The target is an NYN domain-containing protein from Actinomycetes.

Target sequence: MTTYLLIDGENIDATLGMSVLGRRPNPDERPRWDRVLGFPEEAWGVSARGLFFLNASSGQMPMSFVQALLAMNFHPIPLASDGDEKVVDVGIQRTLEAIGEQQDGDVLLASHDGDFVPQVEALLQQGRRVGVLCFREFLSAQLAELDGIEIYDLESDVQAFNTALPRVKIIPLYQFDPTKYL

Starting antibody Fv, numbered sequentially along each chain: VH: EVQLVESGGGLVQPGGSLRLSCVASGLKLRFSAMSWVRQAPGKGLEWVSAISNGGTKLYYSDSVKGRFTISRDSSMNTLYLQMDSLRVEDTAVYFCARNTPLRSKDTGRYGYALVYWGQGTLVTVSS VL: QSVVTQPPSVSAAPGQKVTISCSGGSFNLGGYSVSWYQQLPGTAPKLLIYDGSNRLSGIPDRFSGSKSGTSATLDITGLQTGDEADYYCGTSKYTGVITVFGGGTKLTVL

Computed backbone of the complex, before any changes:
């Protein structure tokens, strides 16, 4: 029995930069990927095989980052294509499908992208445990509504950041305290 | 050791309100799906409400929908059930329980089951 | 929404075997996880069996379960007076958190 942690690194970084910060993230504002790799032990009581997907279509690899991933015991997966296809999305989709063809396998997916709905839904329908690590307010609604999916916030649940992020989070009505705004 | 301790039960008139609390220790509610289950005197178990692991999905039985609200405070590790517009038929012992994903040894499939239970708190709705 | 039924009571002598059924009638239980709970008098329910046949750690092997088609069963062998309790089946979709309980079965050990 293996638990897979699949990291859509470009999606997470783009969401952090464009949607959370409104600018390119500084290095100290990026996730502590060691904490992300340790999260399956904290939440699910299991070690995970960490697969970190990288877009290498430019032909260049950020070797200091790759070496950091290796030192953390992630498996970097640099993907390249000659075409316009989203190589990381396709790589993750194929990986989810391959896990679904195995006898067992559970998944934690770090991404916001609704393109994974068909594969995630199939895994859930097979009785696999599937969770998503994300900034909750930017998660695809179609992923969020899947029956049985578990959703973990990268900041509040995973605690992946050393710096407080400038987020405007949705307040469930039952938690709303209007005196905090007066 | 995992413990769930309910409180907030008592005697209330029809149409009244109560808020039940369930304080957890030995587990983190922010990672847990949780349920309320009730048992009327001399009757069987009836599932009432659940909240998902991420707290984004709330579920209610038809008998309580619109009157009861499940919620949690992860910082206090506490689950709540707000019960409004109470009726005599809501009289029961109310248990909180953790929906634990358990993997089948034979098939590898997960199914939820209620592994950890509190001892219950009695709600009596009477004039 | 599934509806399952249990016999209201069963009885047997110490040392004997009982079988408690949890029936969906014509409803197939294949898409559902079926669990069994014991409730001793004055106590909270206790999970015995999950997903049809899986015994929770610490539960004696004289408790066993099965699921086939439209029904599930709990077998208790080597009955002891301490087994006298109410027994509930609970069903849920494999990925779901909604639990539908049977009406319960009172076991009397004579």
């Amino acid at each position: 029995m293996t638990t897979y942690l699949l990291i859509d690194g470009e999606n997470i970084d783009a969401t952090l930069g464009m949607s959370v910060l409104g600018r390119r993230p500084n290095p100290d504002e990026r996730p502590r990927w060691d904490r992300v790799l340790g999260f399956p032990e904290e939440a699910w009581g299991v070690s995970a095989r960490g697969l970190f997907f990288l877009n290498a279509s430019s032909g260049q690899m950020p070797m200091s980052f790759v070496q950091a991933l290796l030192a953390m015991n992630f498996h970097p997966i640099p993907l390249a294509s000659d075409g316009d296809e989203k190589v990381v999305d396709v790589g993750i989709q194929r990986t989810l499908e391959a896990i679904g063809e195995q006898q067992d396998g559970d998944v934690l997916l770090a991404s916001h992208d609704g393109d994974f709905v068909p594969q995630v839904e199939a895994l859930l329908q097979q009785g696999r445990r599937v969770g998503v690590l994300c900034f909750r307010e930017f998660l695809s609604a179609q992923l969020a509504e899947l029956d049985g999916i578990e959703i973990y916030d990268l900041e509040s649940d995973v605690q992946a950041f050393n710096t407080a992020l400038p987020r405007v989070k949705i307040i469930p009505l039952y938690q709303f305290d209007p005196t905090k705004y007066l | 050791e995992v413990q769930l301790v309910e409180s907030g039960g008592g005697l209330v008139q029809p149409g009244g309100s109560l808020r039940l609390s369930c304080v957890a220790s030995g587990l983190k509610l922010r990672f847990s799906a949780m349920s309320w289950v009730r048992q009327a005197p001399g009757k069987g178990l009836e599932w009432v409400s659940a909240i998902s692991n991420g707290g984004t999905k709330l579920y209610y039985s038809d008998s309580v929908k619109g009157r009861f609200t499940i919620s949690r405070d992860s910082s206090m590790n506490t689950l709540y059930l707000q019960m409004d517009s109470l009726r005599v038929e809501d009289t029961a012992v109310y248990f909180c329980a953790r929906n634990t994903p358990l993997r089948s040894k034979d098939t590898g499939r997960y199914g939820y089951a209620l592994v950890y239970w509190g001892q219950g708190t009695l709600v009596t709705v009477s004039s | 929404q599934s509806v399952v039924t249990q016999p209201p009571s069963v009885s047997a002598a110490p040392g004997q075997k009982v079988t408690i059924s949890c029936s969906g009638g014509s409803f197939n239980l294949g898409g559902y996880s079926v669990s069994w709970y014991q409730q001793l008098p004055g106590t909270a329910p206790k999970l015995l069996i999950y997903d049809g046949s899986n015994r929770l750690s610490g539960i004696p092997d004289r408790f066993s379960g099965s699921k086939s088609g439209t029904s599930a069963t709990l077998d208790i062998t080597g009955l002891q007076t301490g087994d006298e309790a109410d027994y509930y089946c609970g069903t849920s979709k494999y990925t779901g958190v909604i639990t539908v309980f049977g009406g319960g079965t009172k076991l009397t050990v004579l």

Every structure and binding outcome described here comes from computational prediction, not measurement.

The first candidate carries heavy-chain N53Y: a worse binder, by prediction. In the starting design, N53 in CDR-H2 rests against target E150. With tyrosine there, the complex cannot be placed with confidence. The ring may be too bulky for the site, but no new contacts are available to test this. The starting design remains the incumbent.

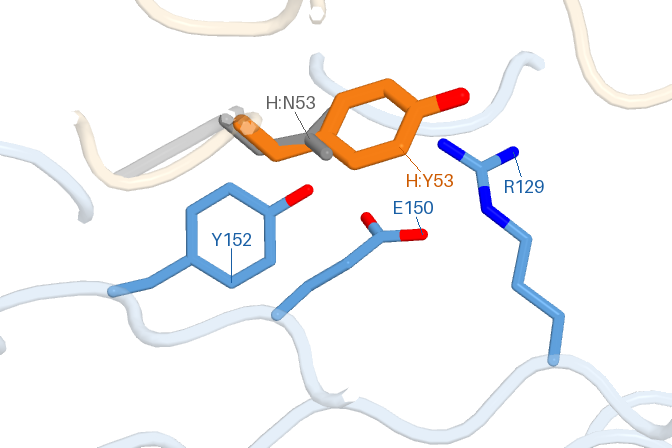
Heavy-chain N53Y near target R129, E150 and Y152, with the old side chain in gray, the new one in orange and target residues in blue. Only one of the repeated predictions is pictured each time, with dashes for its possible hydrogen bonds; the text counts only contacts that most of the models share.

Heavy-chain F31I is predicted to be favorable for binding. F31 in CDR-H1 lies against target F39, E42, A43, Y152 and D157, and isoleucine keeps all of these except D157. Neighboring heavy-chain R30 now contacts D157, hydrogen bonds to its backbone and also hydrogen bonds to target Q159. The smaller side chain plausibly preserves hydrophobic packing while letting R30 settle closer. This candidate becomes the incumbent.

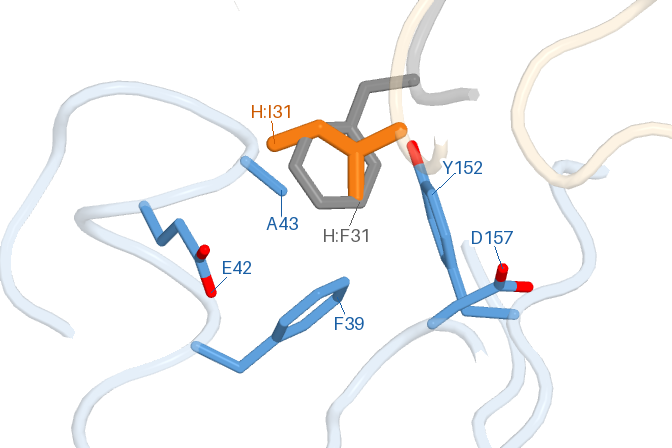
Heavy-chain F31I beside target F39, E42, A43, Y152 and D157.

The binder bearing heavy-chain Y112H performs like the incumbent in the prediction. Y112 in CDR-H3 only grazes target E150, and histidine makes no persistent target contact. Light-chain T95 also loses its contact with target G148. Both interactions appear to contribute little at this stage, and Y112 is retained.

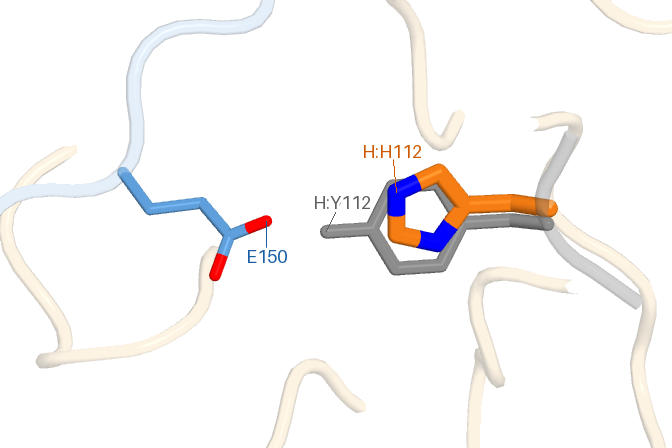
Heavy-chain Y112H near target E150.

Heavy-chain T56S is expected to leave binding essentially unchanged. T56 in CDR-H2 packs against target R136 and I151, whereas serine, which keeps the hydroxyl but lacks the methyl group, reaches only I151. The packing against R136 therefore seems dispensable. The incumbent stands.

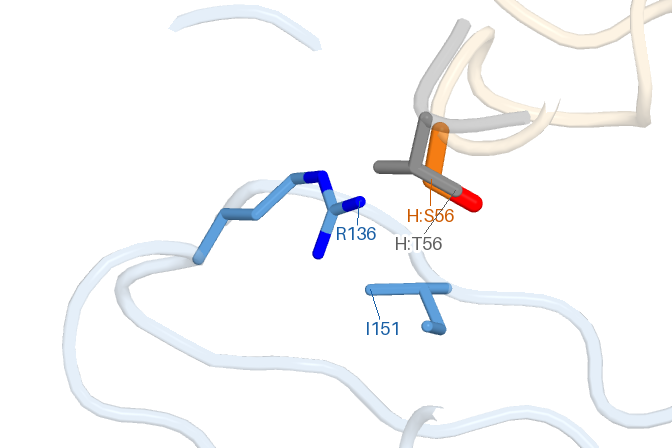
Heavy-chain T56S beside target R136 and I151.

Heavy-chain R109N is a large predicted loss for binding. R109 in CDR-H3 lies against target G127, while the shorter asparagine only brushes Q126 and G127. Two nearby interactions also disappear: the salt bridge from heavy-chain R103 to target D104, and the backbone-to-backbone hydrogen bond from heavy-chain Y110 to target G127. The long arginine side chain probably helps seat the whole loop, although it forms no salt bridge with the target itself. R109 is retained.

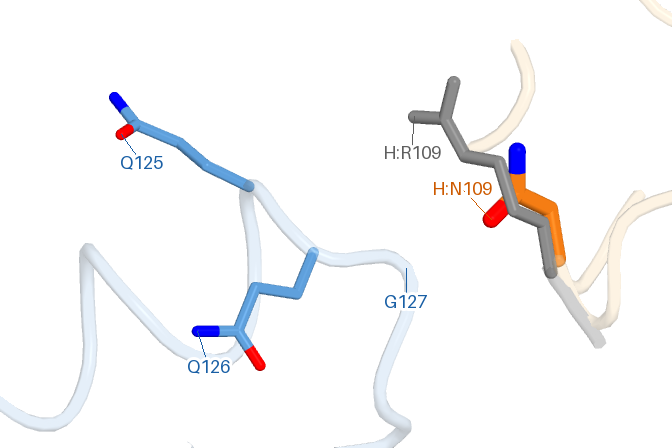
Heavy-chain R109N near target Q125, Q126 and G127.

The heavy-chain Y110F variant is predicted to bind the target better. Y110 in CDR-H3 hydrogen bonds to target D106 and packs against both D106 and R129. Phenylalanine gives up D106 but keeps the R129 packing and the backbone hydrogen bond with target G127. Heavy-chain R103 switches its salt bridge from target D104 to D106, suggesting that removal of the hydroxyl frees this carboxylate for a charged partner. Heavy-chain T56 and Y112 gain hydrogen bonds to target R136 and E150, respectively, while heavy-chain R30 loses its bond to target Q159. Y110F joins F31I in the incumbent.

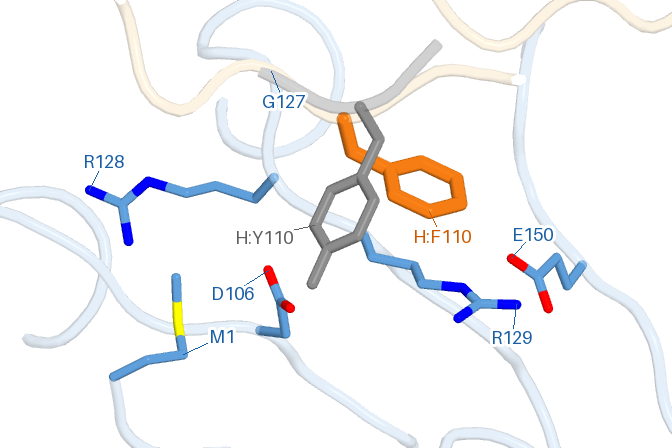
Heavy-chain Y110F with target M1, D106, G127, R128, R129 and E150.

Heavy-chain I31S: a much worse binder in the model. Isoleucine contacts target F39, E42, A43 and Y152, but serine reaches only A43, and heavy-chain R30 loses its hydrogen bond to the backbone of target D157. A small polar side chain apparently cannot cover this largely hydrophobic patch. The incumbent keeps I31.

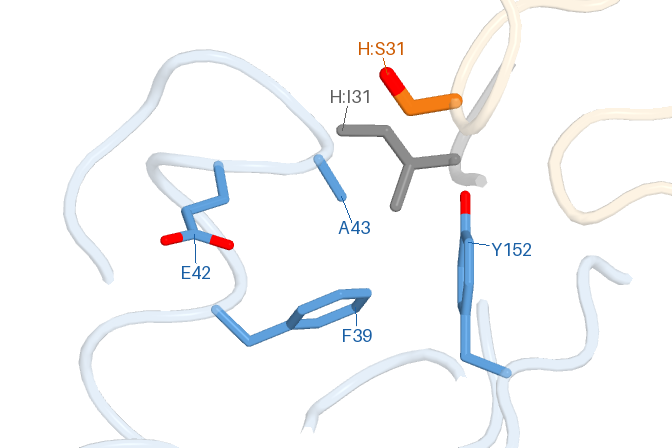
Heavy-chain I31S beside target F39, E42, A43 and Y152.

Heavy-chain I31L+G54R is predicted to be strongly unfavorable. G54 in CDR-H2 lightly touches target R136, I151, Y152 and D157; arginine instead packs against Y152 and forms a salt bridge with D157. Leucine, however, holds none of the contacts of I31. Heavy-chain K28 and R30 lose their salt bridges to target E42, and R30 loses its backbone partner at D157. A new hydrogen bond from heavy-chain N53 to target E150, and contacts from light-chain Y94 and T95 to target G127, do not compensate. Arginine may crowd out CDR-H1, or leucine may have the wrong shape, and the pair does not distinguish these causes. Neither replacement is kept.

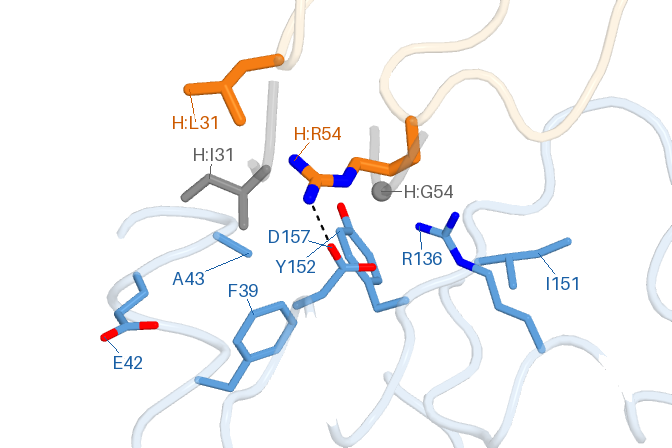
Heavy-chain I31L+G54R with target F39, E42, A43, R136, I151, Y152 and D157.

With light-chain K93E, the binder's predicted performance matches the incumbent's. K93 in CDR-L3 makes only marginal contact with target D147. Glutamate puts a like charge close to that aspartate, and heavy-chain T56 loses its hydrogen bond to target R136. The contacts do not explain why these changes are tolerated. K93 stays.

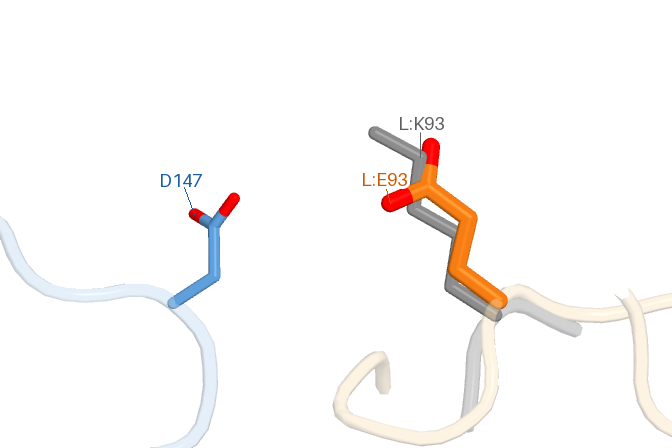
Light-chain K93E near target D147.

Heavy-chain I31F + light-chain G96T is expected to strengthen binding. The restored phenylalanine adds target D157 to the contacts with F39, E42, A43 and Y152. In CDR-L3, G96 has no lasting target contact, whereas threonine packs against target D147, and light-chain T95 gains contact with target G127. Three heavy-chain interactions are lost: the K28 salt bridge to target E42, R30 packing on target D157, and the T56 hydrogen bond to target R136. The earlier preference for isoleucine makes G96T a tempting explanation, but that comparison used a different background, and neither replacement is isolated here. Both enter the incumbent, alongside Y110F.

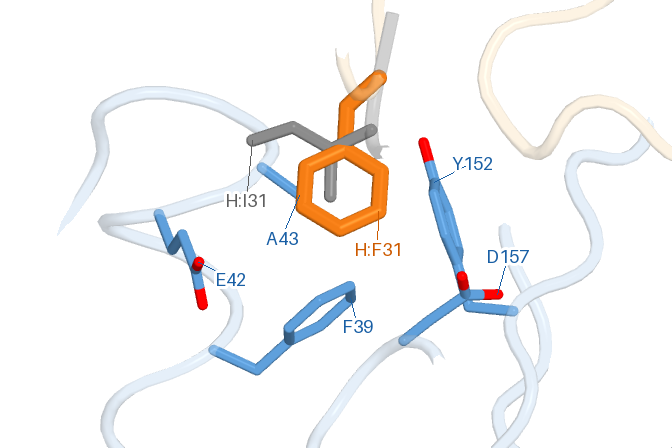
Heavy-chain I31F beside target F39, E42, A43, Y152 and D157.

Light-chain T95A is binding-neutral in the prediction. T95 in CDR-L3 rests against target L124 and G127, while alanine only skims L124, R128 and G148. Close packing at this position seems unnecessary. The incumbent is unchanged.

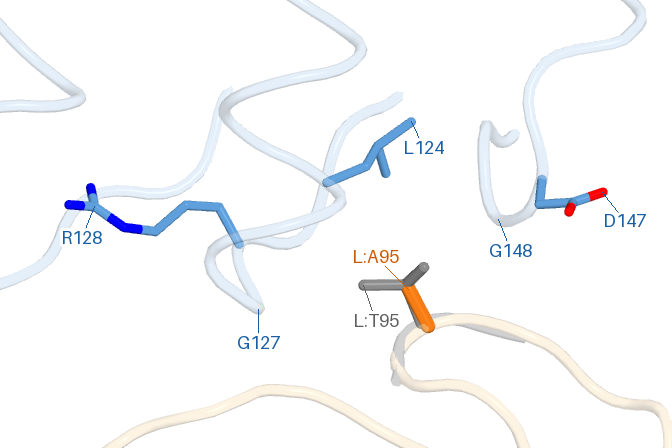
Light-chain T95A with target L124, G127, R128, D147 and G148.

The heavy-chain G108S variant is predicted to bind about as well as the incumbent. G108 in CDR-H3 has a glancing contact with target G127, and serine adds equally faint ones with M1 and D104. There appears to be room for a small side chain, but it finds no firm partner. G108 is retained.

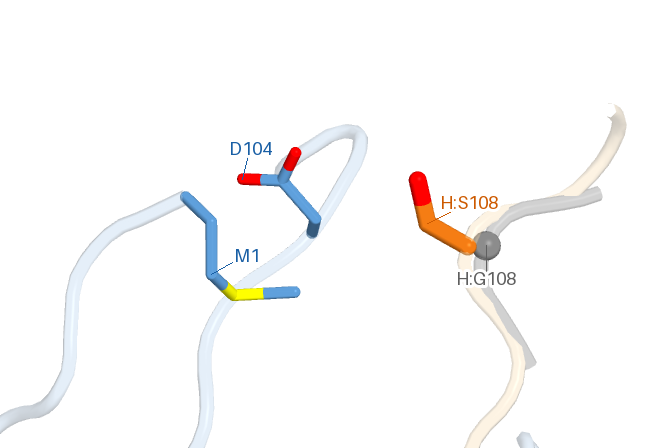
Heavy-chain G108S near target M1 and D104.

Heavy-chain R103W+R109Y: a far worse predicted binder. In the incumbent, R103 packs against target M1 and forms the salt bridge with D106, while R109 lies against target G127. The variant yields no reliable binding arrangement. Exchanging two flexible, positive CDR-H3 side chains for rigid aromatics removes the charge that pairs with D106 and may unseat the loop, although the share of each replacement is unknown. Both arginines stay.

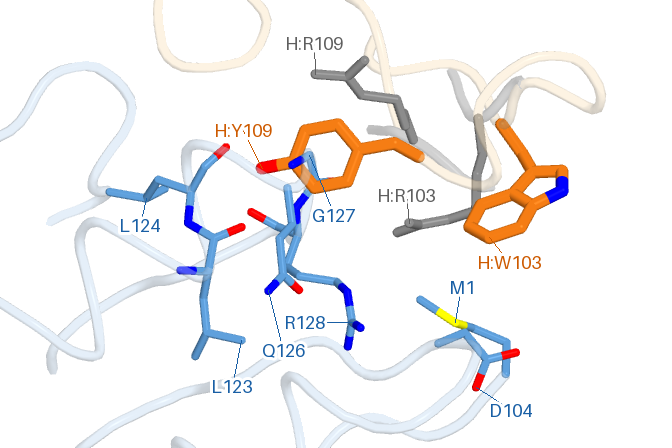
Heavy-chain R103W+R109Y, laid onto the incumbent's pose, with target M1, D104, L123, L124, Q126, G127 and R128.

Heavy-chain F31R+Y112F is computed to be highly unfavorable. In the incumbent, F31 covers the patch around target F39, A43 and Y152, and Y112 hydrogen bonds to target E150. The variant's position on the target is uncertain, so new contacts cannot be assigned. Arginine would bring charge into a largely hydrophobic site, and phenylalanine lacks the hydroxyl for the E150 bond. Either could contribute, and neither is carried forward.

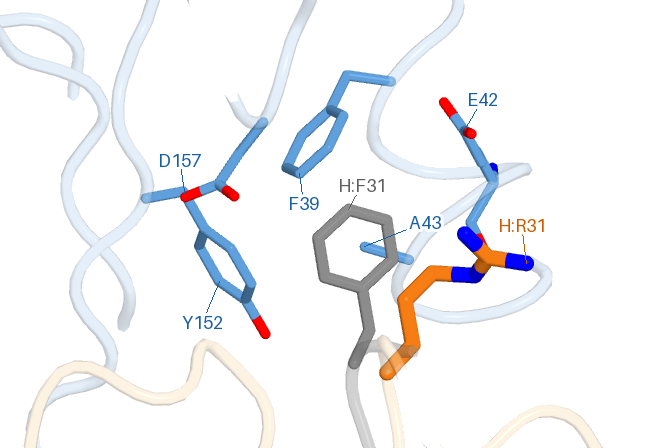
Heavy-chain F31R, laid onto the incumbent's pose, with target F39, E42, A43, Y152 and D157.

The best design overall differs from the start by heavy-chain Y110F + light-chain G96T, with heavy-chain position 31 back to phenylalanine. It is predicted to bind far better than the starting design, with a confidently modelled interface.

Final sequence: VH: EVQLVESGGGLVQPGGSLRLSCVASGLKLRFSAMSWVRQAPGKGLEWVSAISNGGTKLYYSDSVKGRFTISRDSSMNTLYLQMDSLRVEDTAVYFCARNTPLRSKDTGRFGYALVYWGQGTLVTVSS VL: QSVVTQPPSVSAAPGQKVTISCSGGSFNLGGYSVSWYQQLPGTAPKLLIYDGSNRLSGIPDRFSGSKSGTSATLDITGLQTGDEADYYCGTSKYTTVITVFGGGTKLTVL

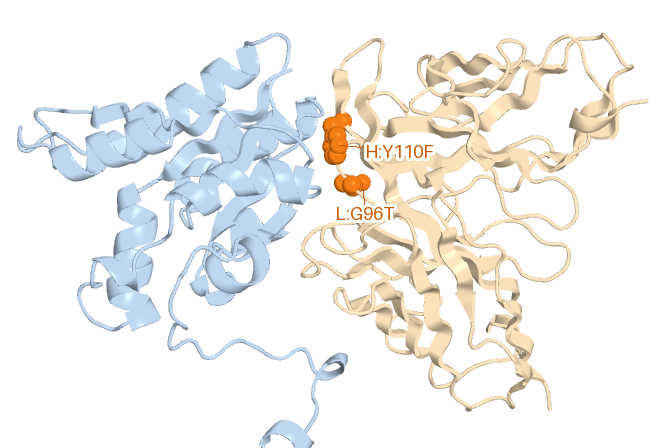
The final complex, with the target in pale blue, the binder in pale orange and the side chains that differ from the start as orange spheres.

For this target, the predictions favor phenylalanine or isoleucine at heavy-chain position 31, covering target F39, A43 and Y152, with heavy-chain R30 engaging target E42 and the D157 backbone. In CDR-H3, they favor R109 and F110 against the target's G127–R129 loop, R103 paired with target D106, and Y112 hydrogen bonded to target E150. CDR-H2 is best left with compact N53 and G54, facing target E150 and R136. On the light chain, the favored design places T96 and K93 at target D147, although the lysine's salt bridge is of unproven value. Heavy-chain positions 56 and 108 and light-chain positions 93 and 95 tolerate the replacements tried. The predictions argue against tyrosine at heavy-chain 53, serine at 31 and asparagine at 109, and against the heavy-chain pairs I31L+G54R, R103W+R109Y and F31R+Y112F.